# Side-chain changes in a minibinder against an Arm DNA-binding domain-containing protein

The starting design was a 73-residue helical minibinder that laid two helices against an Arm DNA-binding domain-containing protein from Bacteroidales.

Target sequence: MRSTFKILFYINRKKIKADGKTAILCRITIDGKSTAITTGEECKSSEWNSRQGMTTDKKTNQRIGKFRELRQFGIRWLWL

Starting design: SGEERRRIRMALRMLRLLAEIIALDLRSPEGMTKEQAEIFLIMVKRVLEKAGRDPEVRREGERLKRVNERVIQ

Predicted structure:
Amino acid sequence: MRSTFKILFYINRKKIKADGKTAILCRITIDGKSTAITTGEECKSSEWNSRQGMTTDKKTNQRIGKFRELRQFGIRWLWL
Amino acid sequence: SGEERRRIRMALRMLRLLAEIIALDLRSPEGMTKEQAEIFLIMVKRVLEKAGRDPEVRREGERLKRVNERVIQ
């Protein structure tokens, strides 16, 4: 049976701070098991593009990029 | 072999990435959840299956395995 591995970036729209910022989360799903982990980053909810899984700030996008490496580099190699 | 060295390099890079991510969750105010540790443990175990004969991969992989097992208990 082939294993599955997925990640999804999203923001926590239920805990938006007074300044409009909220946490950027990463949901990892492996073979039906799922959890959200913190990226350690925030963005204003108005600046989040849910379709692209990105914010407008380049430094923030670079810092969450390591979680994309999880998908592209190691996990695709390990689960394919 | 060149193929095995590539596999070891990929495994070590993956373990370093996992260590960084695990540290983020451990440092969070809420700490790491059992669900998070289970997911991390699955990933660490798979790296060990693929490249755990290499001493460095085994050392780092076993360390991360123990960190996550402690959370689960």
């Amino acid at each position: 049976m082939r294993s599955t591995f997925k990640i999804l970036f999203y923001i926590n729209r239920k805990k938006i701070k007074a300044d409009g910022k909220t946490a950027i989360l990463c949901r990892i799903t492996i073979d039906g098991k799922s959890t959200a982990i913190t990226t350690g980053e925030e963005c204003k909810s108005s600046e989040w593009n849910s379709r692209q899984g990105m914010t407008t700030d380049k430094k923030t996008n670079q810092r969450i990029g390591k979680f994309r490496e999880l998908r592209q580099f190691g996990i695709r190699w390990l689960w394919l | 072999s060149g193929e095995e060295r590539r596999r070891i390099r990929m495994a070590l890079r993956m373990l370093r990435l996992l260590a960084e991510i695990i540290a983020l969750d451990l440092r969070s105010p809420e700490g790491m959840t059992k669900e998070q540790a289970e997911i991390f443990l699955i990933m660490v175990k798979r790296v060990l299956e693929k490249a755990g004969r290499d001493p460095e991969v085994r050392r780092e992989g076993e360390r991360l395995k123990r960190v996550n097992e402690r959370v689960i208990q």

Binder helix 1 lay along the target's helical face, including Lys66, Glu69, Leu70 and Phe73. Binder helix 2 covered the target's strands at Ile28, Ile30, Thr35 and Ile37 and reached its Leu78 and Trp79. All structures and binding outcomes here were computed, not measured. Each variant was made from and compared with the baseline, the best design up to that point.

## p.Met43Leu

Binder Met43, in helix 2, rested against target Phe5 and Ile30. The change to leucine made no appreciable difference to predicted complex formation. Leu43 kept both contacts and added target Leu70 and Trp79, suggesting that either hydrophobic side chain fitted. The baseline kept methionine.

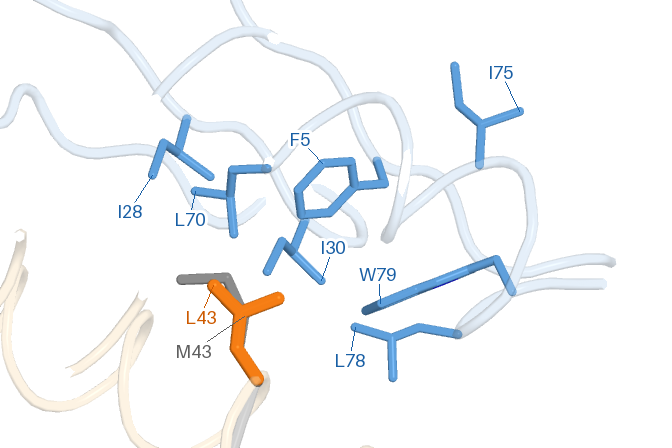
p.Met43Leu near target Phe5, Ile30, Leu70 and Trp79, with the old side chain gray, the new one orange and target residues blue. Throughout, dashed lines are the polar contacts of just the one model drawn; the text follows the consensus of the predictions, so the two can differ.

## p.Ile42Tyr

Binder Ile42, in helix 2, touched target Ile30 and Trp79. Tyrosine was predicted to be neutral for binding. It met the same two residues, so the site apparently had room for a ring but gained nothing from it. The change was not kept.

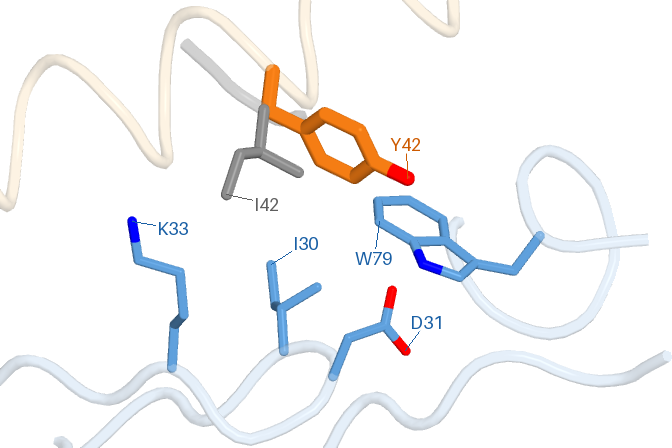
p.Ile42Tyr beside target Ile30, Asp31, Lys33 and Trp79.

## p.Leu18Ala

Binder Leu18, in helix 1, only grazed target Leu70. After the change to alanine, the binder was expected to bind more loosely. Ala18 made no lasting target contact. Leucine may have mattered by supporting the binder's own helix packing.

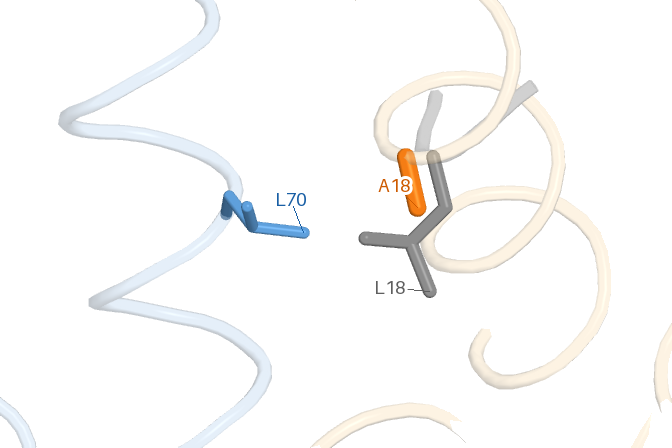
p.Leu18Ala next to target Leu70.

## p.Asn68Leu

Binder Asn68, in helix 3, had no consistent contact with the target. The leucine variant was predicted to bind better and became the baseline. Leu68 also stayed off the interface, while binder Leu24 gained target Thr39 and binder Ile39 lost target Ile30. These shifts did not explain the gain; leucine, which favors helices more than asparagine does, may have steadied the fold.

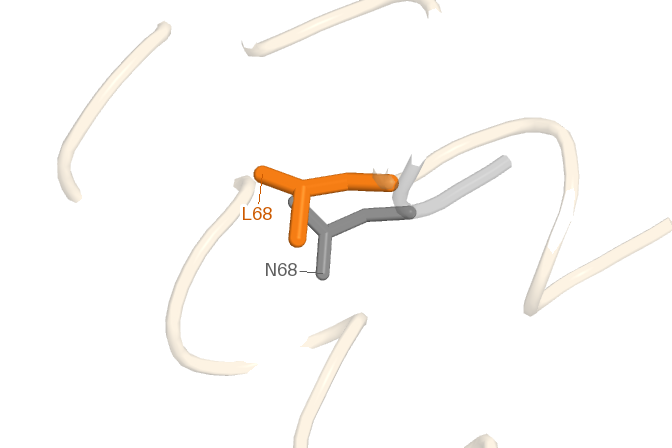
p.Asn68Leu, with no target residue close enough to draw.

## p.Ile39His

Binder Ile39, in helix 2, sat on target strand residues Ile28, Lys33 and Thr35. Against the baseline, the histidine variant ranked far lower for predicted binding. His39 nevertheless added target Ile30 and Ser34 and a hydrogen bond to the target's Lys33 backbone. A flat, polar ring probably fitted this partly hydrophobic patch poorly, despite touching more of it.

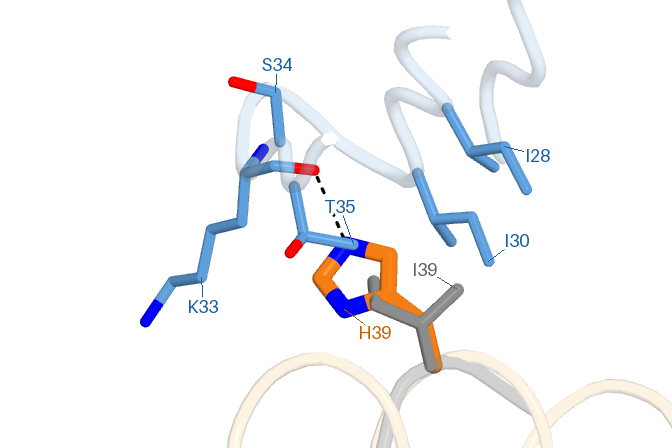
p.Ile39His among target Ile28, Ile30, Lys33, Ser34 and Thr35.

## p.Leu24Tyr

Binder Leu24, in helix 1, contacted the target's Phe67 and its loop residues Thr39 and Gly40. The computed consequence of tyrosine was a loss in binding. Tyr24 stayed against both loop residues and hydrogen-bonded to their backbone, but left Phe67. The new bonds may not have repaid the cost of accommodating a larger ring.

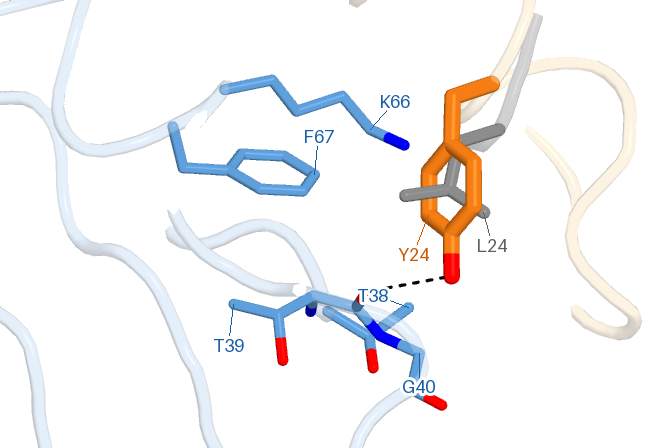
p.Leu24Tyr with target Thr39, Gly40 and Phe67.

## p.Gln36Leu

Binder Gln36, in helix 2, lay against target Thr35 and Ile37 and hydrogen-bonded to the backbone of target Ala36. Leucine was predicted to be highly detrimental to binding. It preserved the packing, but its nonpolar side chain could not make the hydrogen bond, the likely cause of the loss.

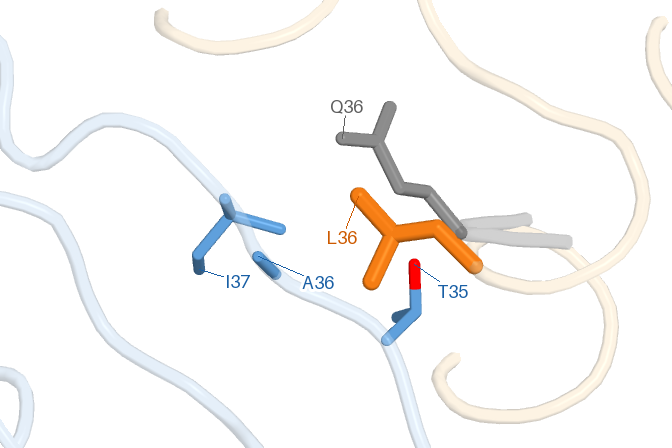
p.Gln36Leu against target Thr35, Ala36 and Ile37.

## p.Leu17Asp

Binder Leu17, in helix 1, nestled among target Lys66, Glu69 and Leu70. With aspartate there, the binder was expected to bind far more loosely. Asp17 held no stable target contact, and binder Ile21 lost target Leu70. A short, charged side chain probably removed hydrophobic packing and may have been repelled by target Glu69.

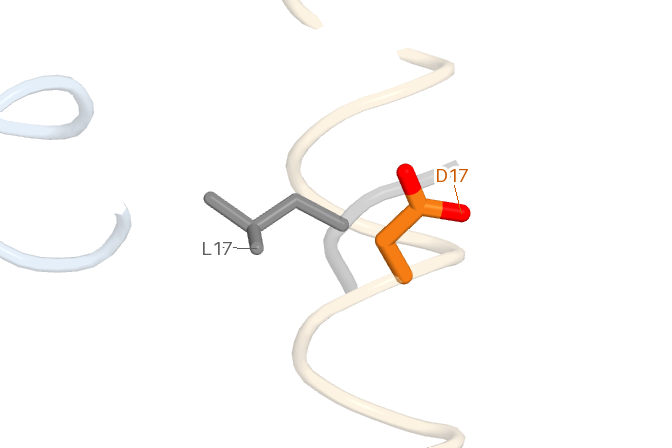
p.Leu17Asp, with the old binder laid onto the new pose and no target residue near enough to draw.

## p.Gln36Asn

This change shortened binder Gln36, the partner of the target's Ala36 backbone, by one methylene. The variant was predicted to bind far worse. Asn36 still touched target Thr35 and Ile37 but hydrogen-bonded to Thr35 instead. The amide apparently needed glutamine's reach.

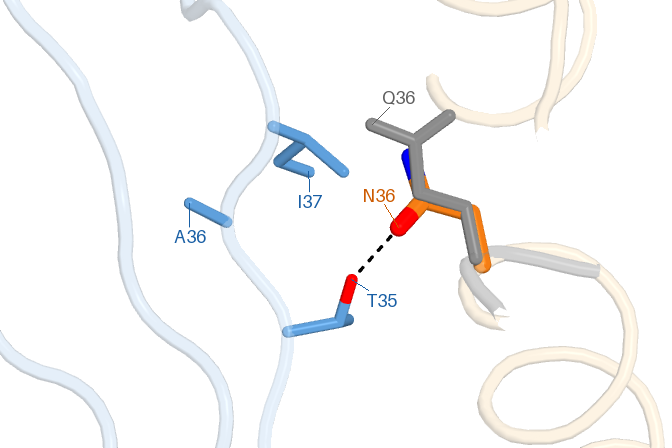
p.Gln36Asn beside target Thr35, Ala36 and Ile37.

## p.Met43Leu with Leu68 present

In the baseline carrying Leu68, binder Met43 touched target Phe5, Ile30 and Leu70. The leucine variant ranked higher for predicted binding and was carried forward. Leu43 exchanged target Leu70 for Trp79, and binder Lys50 gained a hydrogen bond to the target's Trp77 backbone. The less flexible leucine may have suited this hydrophobic patch. Both new contacts had also appeared when the change was neutral, however, so its value seemed to depend on the background.

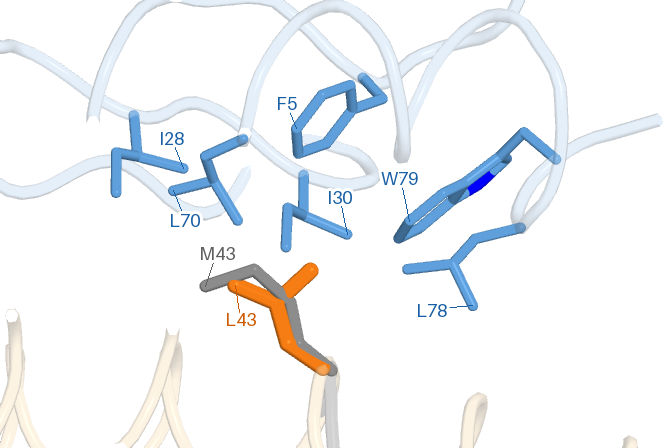
p.Met43Leu among target Phe5, Ile30, Leu70 and Trp79.

## p.Gln36Tyr

Binder Gln36, still bonded to the target's Ala36 backbone, was changed to tyrosine. The modelled result was a large loss in complex formation. Tyr36 packed against target Thr35 and Ile37 without that bond. Every replacement here had lost it, pointing to the bond as glutamine's key contribution.

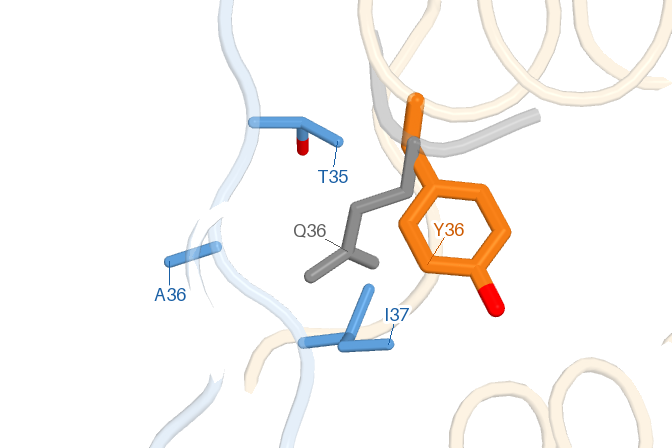
p.Gln36Tyr over target Thr35, Ala36 and Ile37.

## p.Ile39Leu

Binder Ile39 now contacted target Ile28, Ile30, Lys33 and Thr35. Its isomer leucine was predicted to harm binding severely. Leu39 lost target Lys33, and binder Glu38 lost its salt bridge to that residue. Together with the histidine result, this suggested that isoleucine's beta-branched shape mattered beyond hydrophobicity alone.

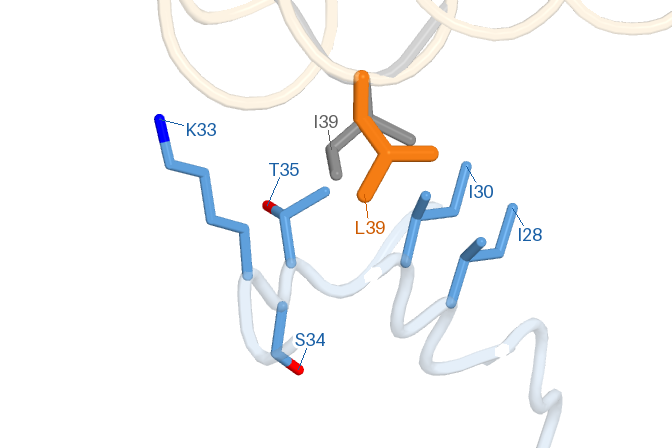
p.Ile39Leu with target Ile28, Ile30, Lys33 and Thr35.

## p.Leu17Phe

In this baseline, binder Leu17 touched target Lys66, Glu69 and Phe73. After the change to phenylalanine, predicted binding was far looser. Phe17 found no lasting contact, and binder Ile21 and Leu24 lost contacts with the target's helical face. The ring was probably too bulky; like aspartate, it failed to reproduce leucine's fit.

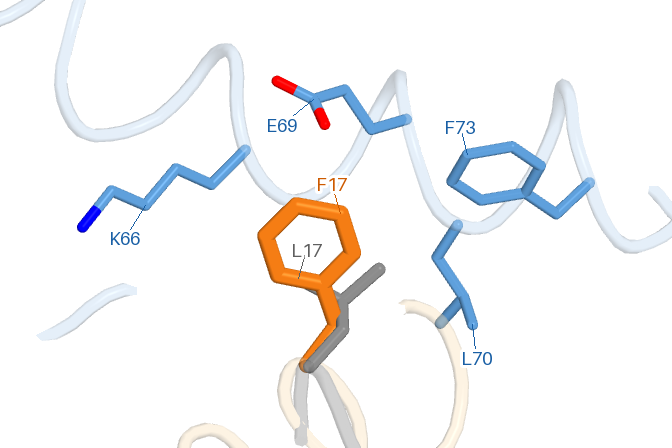
p.Leu17Phe near target Lys66, Glu69, Leu70 and Phe73.

## p.Arg13Lys

Binder Arg13, in helix 1, formed a salt bridge with target Glu69 and leaned on target Phe73. The lysine variant was predicted to bind worse. Both interactions persisted, leaving the loss unexplained by contacts, though arginine's broad guanidinium group may have made them more effectively.

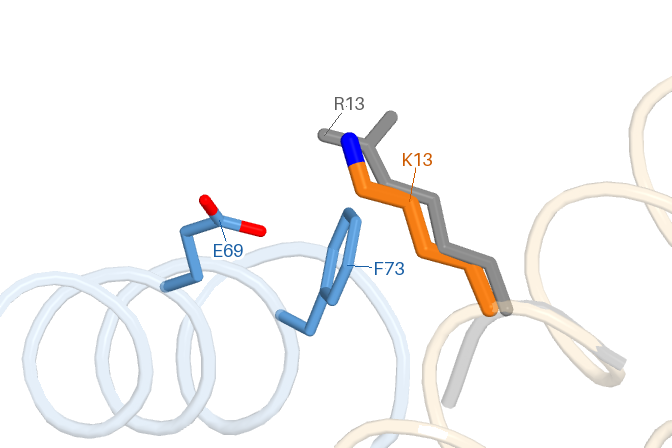
p.Arg13Lys facing target Glu69 and Phe73.

## p.Asp25Gln

Binder Asp25, in helix 1, only brushed target Ile37 in this baseline. The glutamine variant ranked higher for computed binding and became the baseline. Gln25 packed against Ile37 and hydrogen-bonded to the target's Thr38 backbone, as aspartate had in the starting design. Binder Arg46 also gained a hydrogen bond to target Ser3. The longer, neutral side chain probably reached the strand more easily.

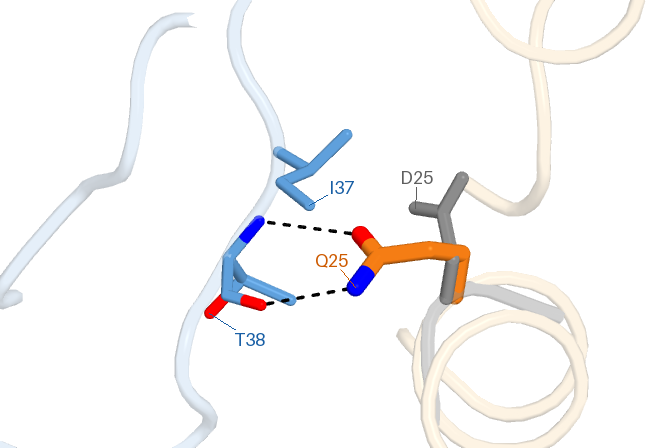
p.Asp25Gln beside target Ile37 and Thr38.

## p.Leu24His

Binder Leu24 now lay against target Thr38, Thr39 and Gly40. Histidine left predicted complex formation about the same and was not kept. His24 traded that packing for a hydrogen bond to the target's Thr38 backbone, perhaps an even exchange, and binder Arg46 lost target Ser3.

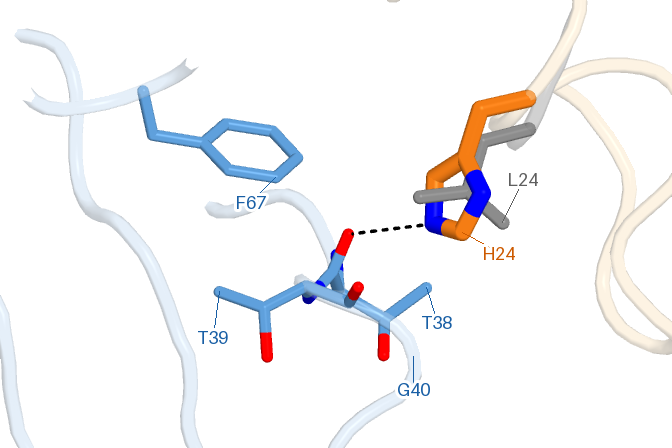
p.Leu24His with target Thr38, Thr39, Gly40 and Phe67.

## p.Arg46Phe

Binder Arg46, in helix 2, hydrogen-bonded to target Ser3 and rested on target Trp79. Phenylalanine was predicted to be detrimental to binding. Phe46 touched target Leu78 instead, while binder Ile42 lost target Ile30 and binder Lys50 lost its bond to target Trp77. The Ser3 bond had vanished without net cost in the previous variant, so the wider disturbance seemed the likelier cause.

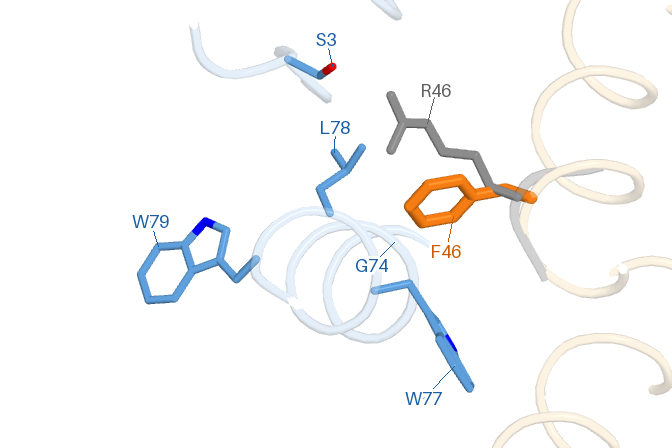
p.Arg46Phe among target Ser3, Trp77, Leu78 and Trp79.

## Final design: p.Asp25Gln/p.Met43Leu/p.Asn68Leu

The best design carried these three changes. It ranked far above the start for predicted binding, with a confidently modelled interface.

Final sequence: SGEERRRIRMALRMLRLLAEIIALQLRSPEGMTKEQAEIFLILVKRVLEKAGRDPEVRREGERLKRVLERVIQ

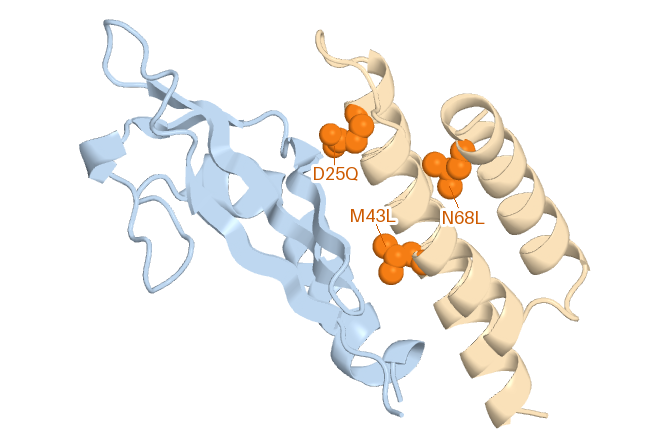
The final complex, with the target pale blue, the binder pale orange and the side chains of p.Asp25Gln/p.Met43Leu/p.Asn68Leu as orange spheres.

## What the target wanted from a binder

On the target's helical face, the predictions favored binder Leu17 for its fit and Arg13 opposite target Glu69 and Phe73. Along the strands, they favored glutamines at binder positions 25 and 36, long enough to hydrogen-bond to the target backbone, and isoleucine at 39. Around target Trp79, they favored binder Arg46 and, once Leu68 was present, Leu43. Binder Leu18 and Leu68 helped with little or no target contact, while positions 42 and 24 tolerated tyrosine and histidine, respectively.

The predictions argued against acidic or aromatic residues at binder position 17, alanine at 18, lysine at 13, large rings at 24 or 46, and even close substitutes at 36 or 39. Side-chain shape and reach appeared to matter more than simply adding contacts.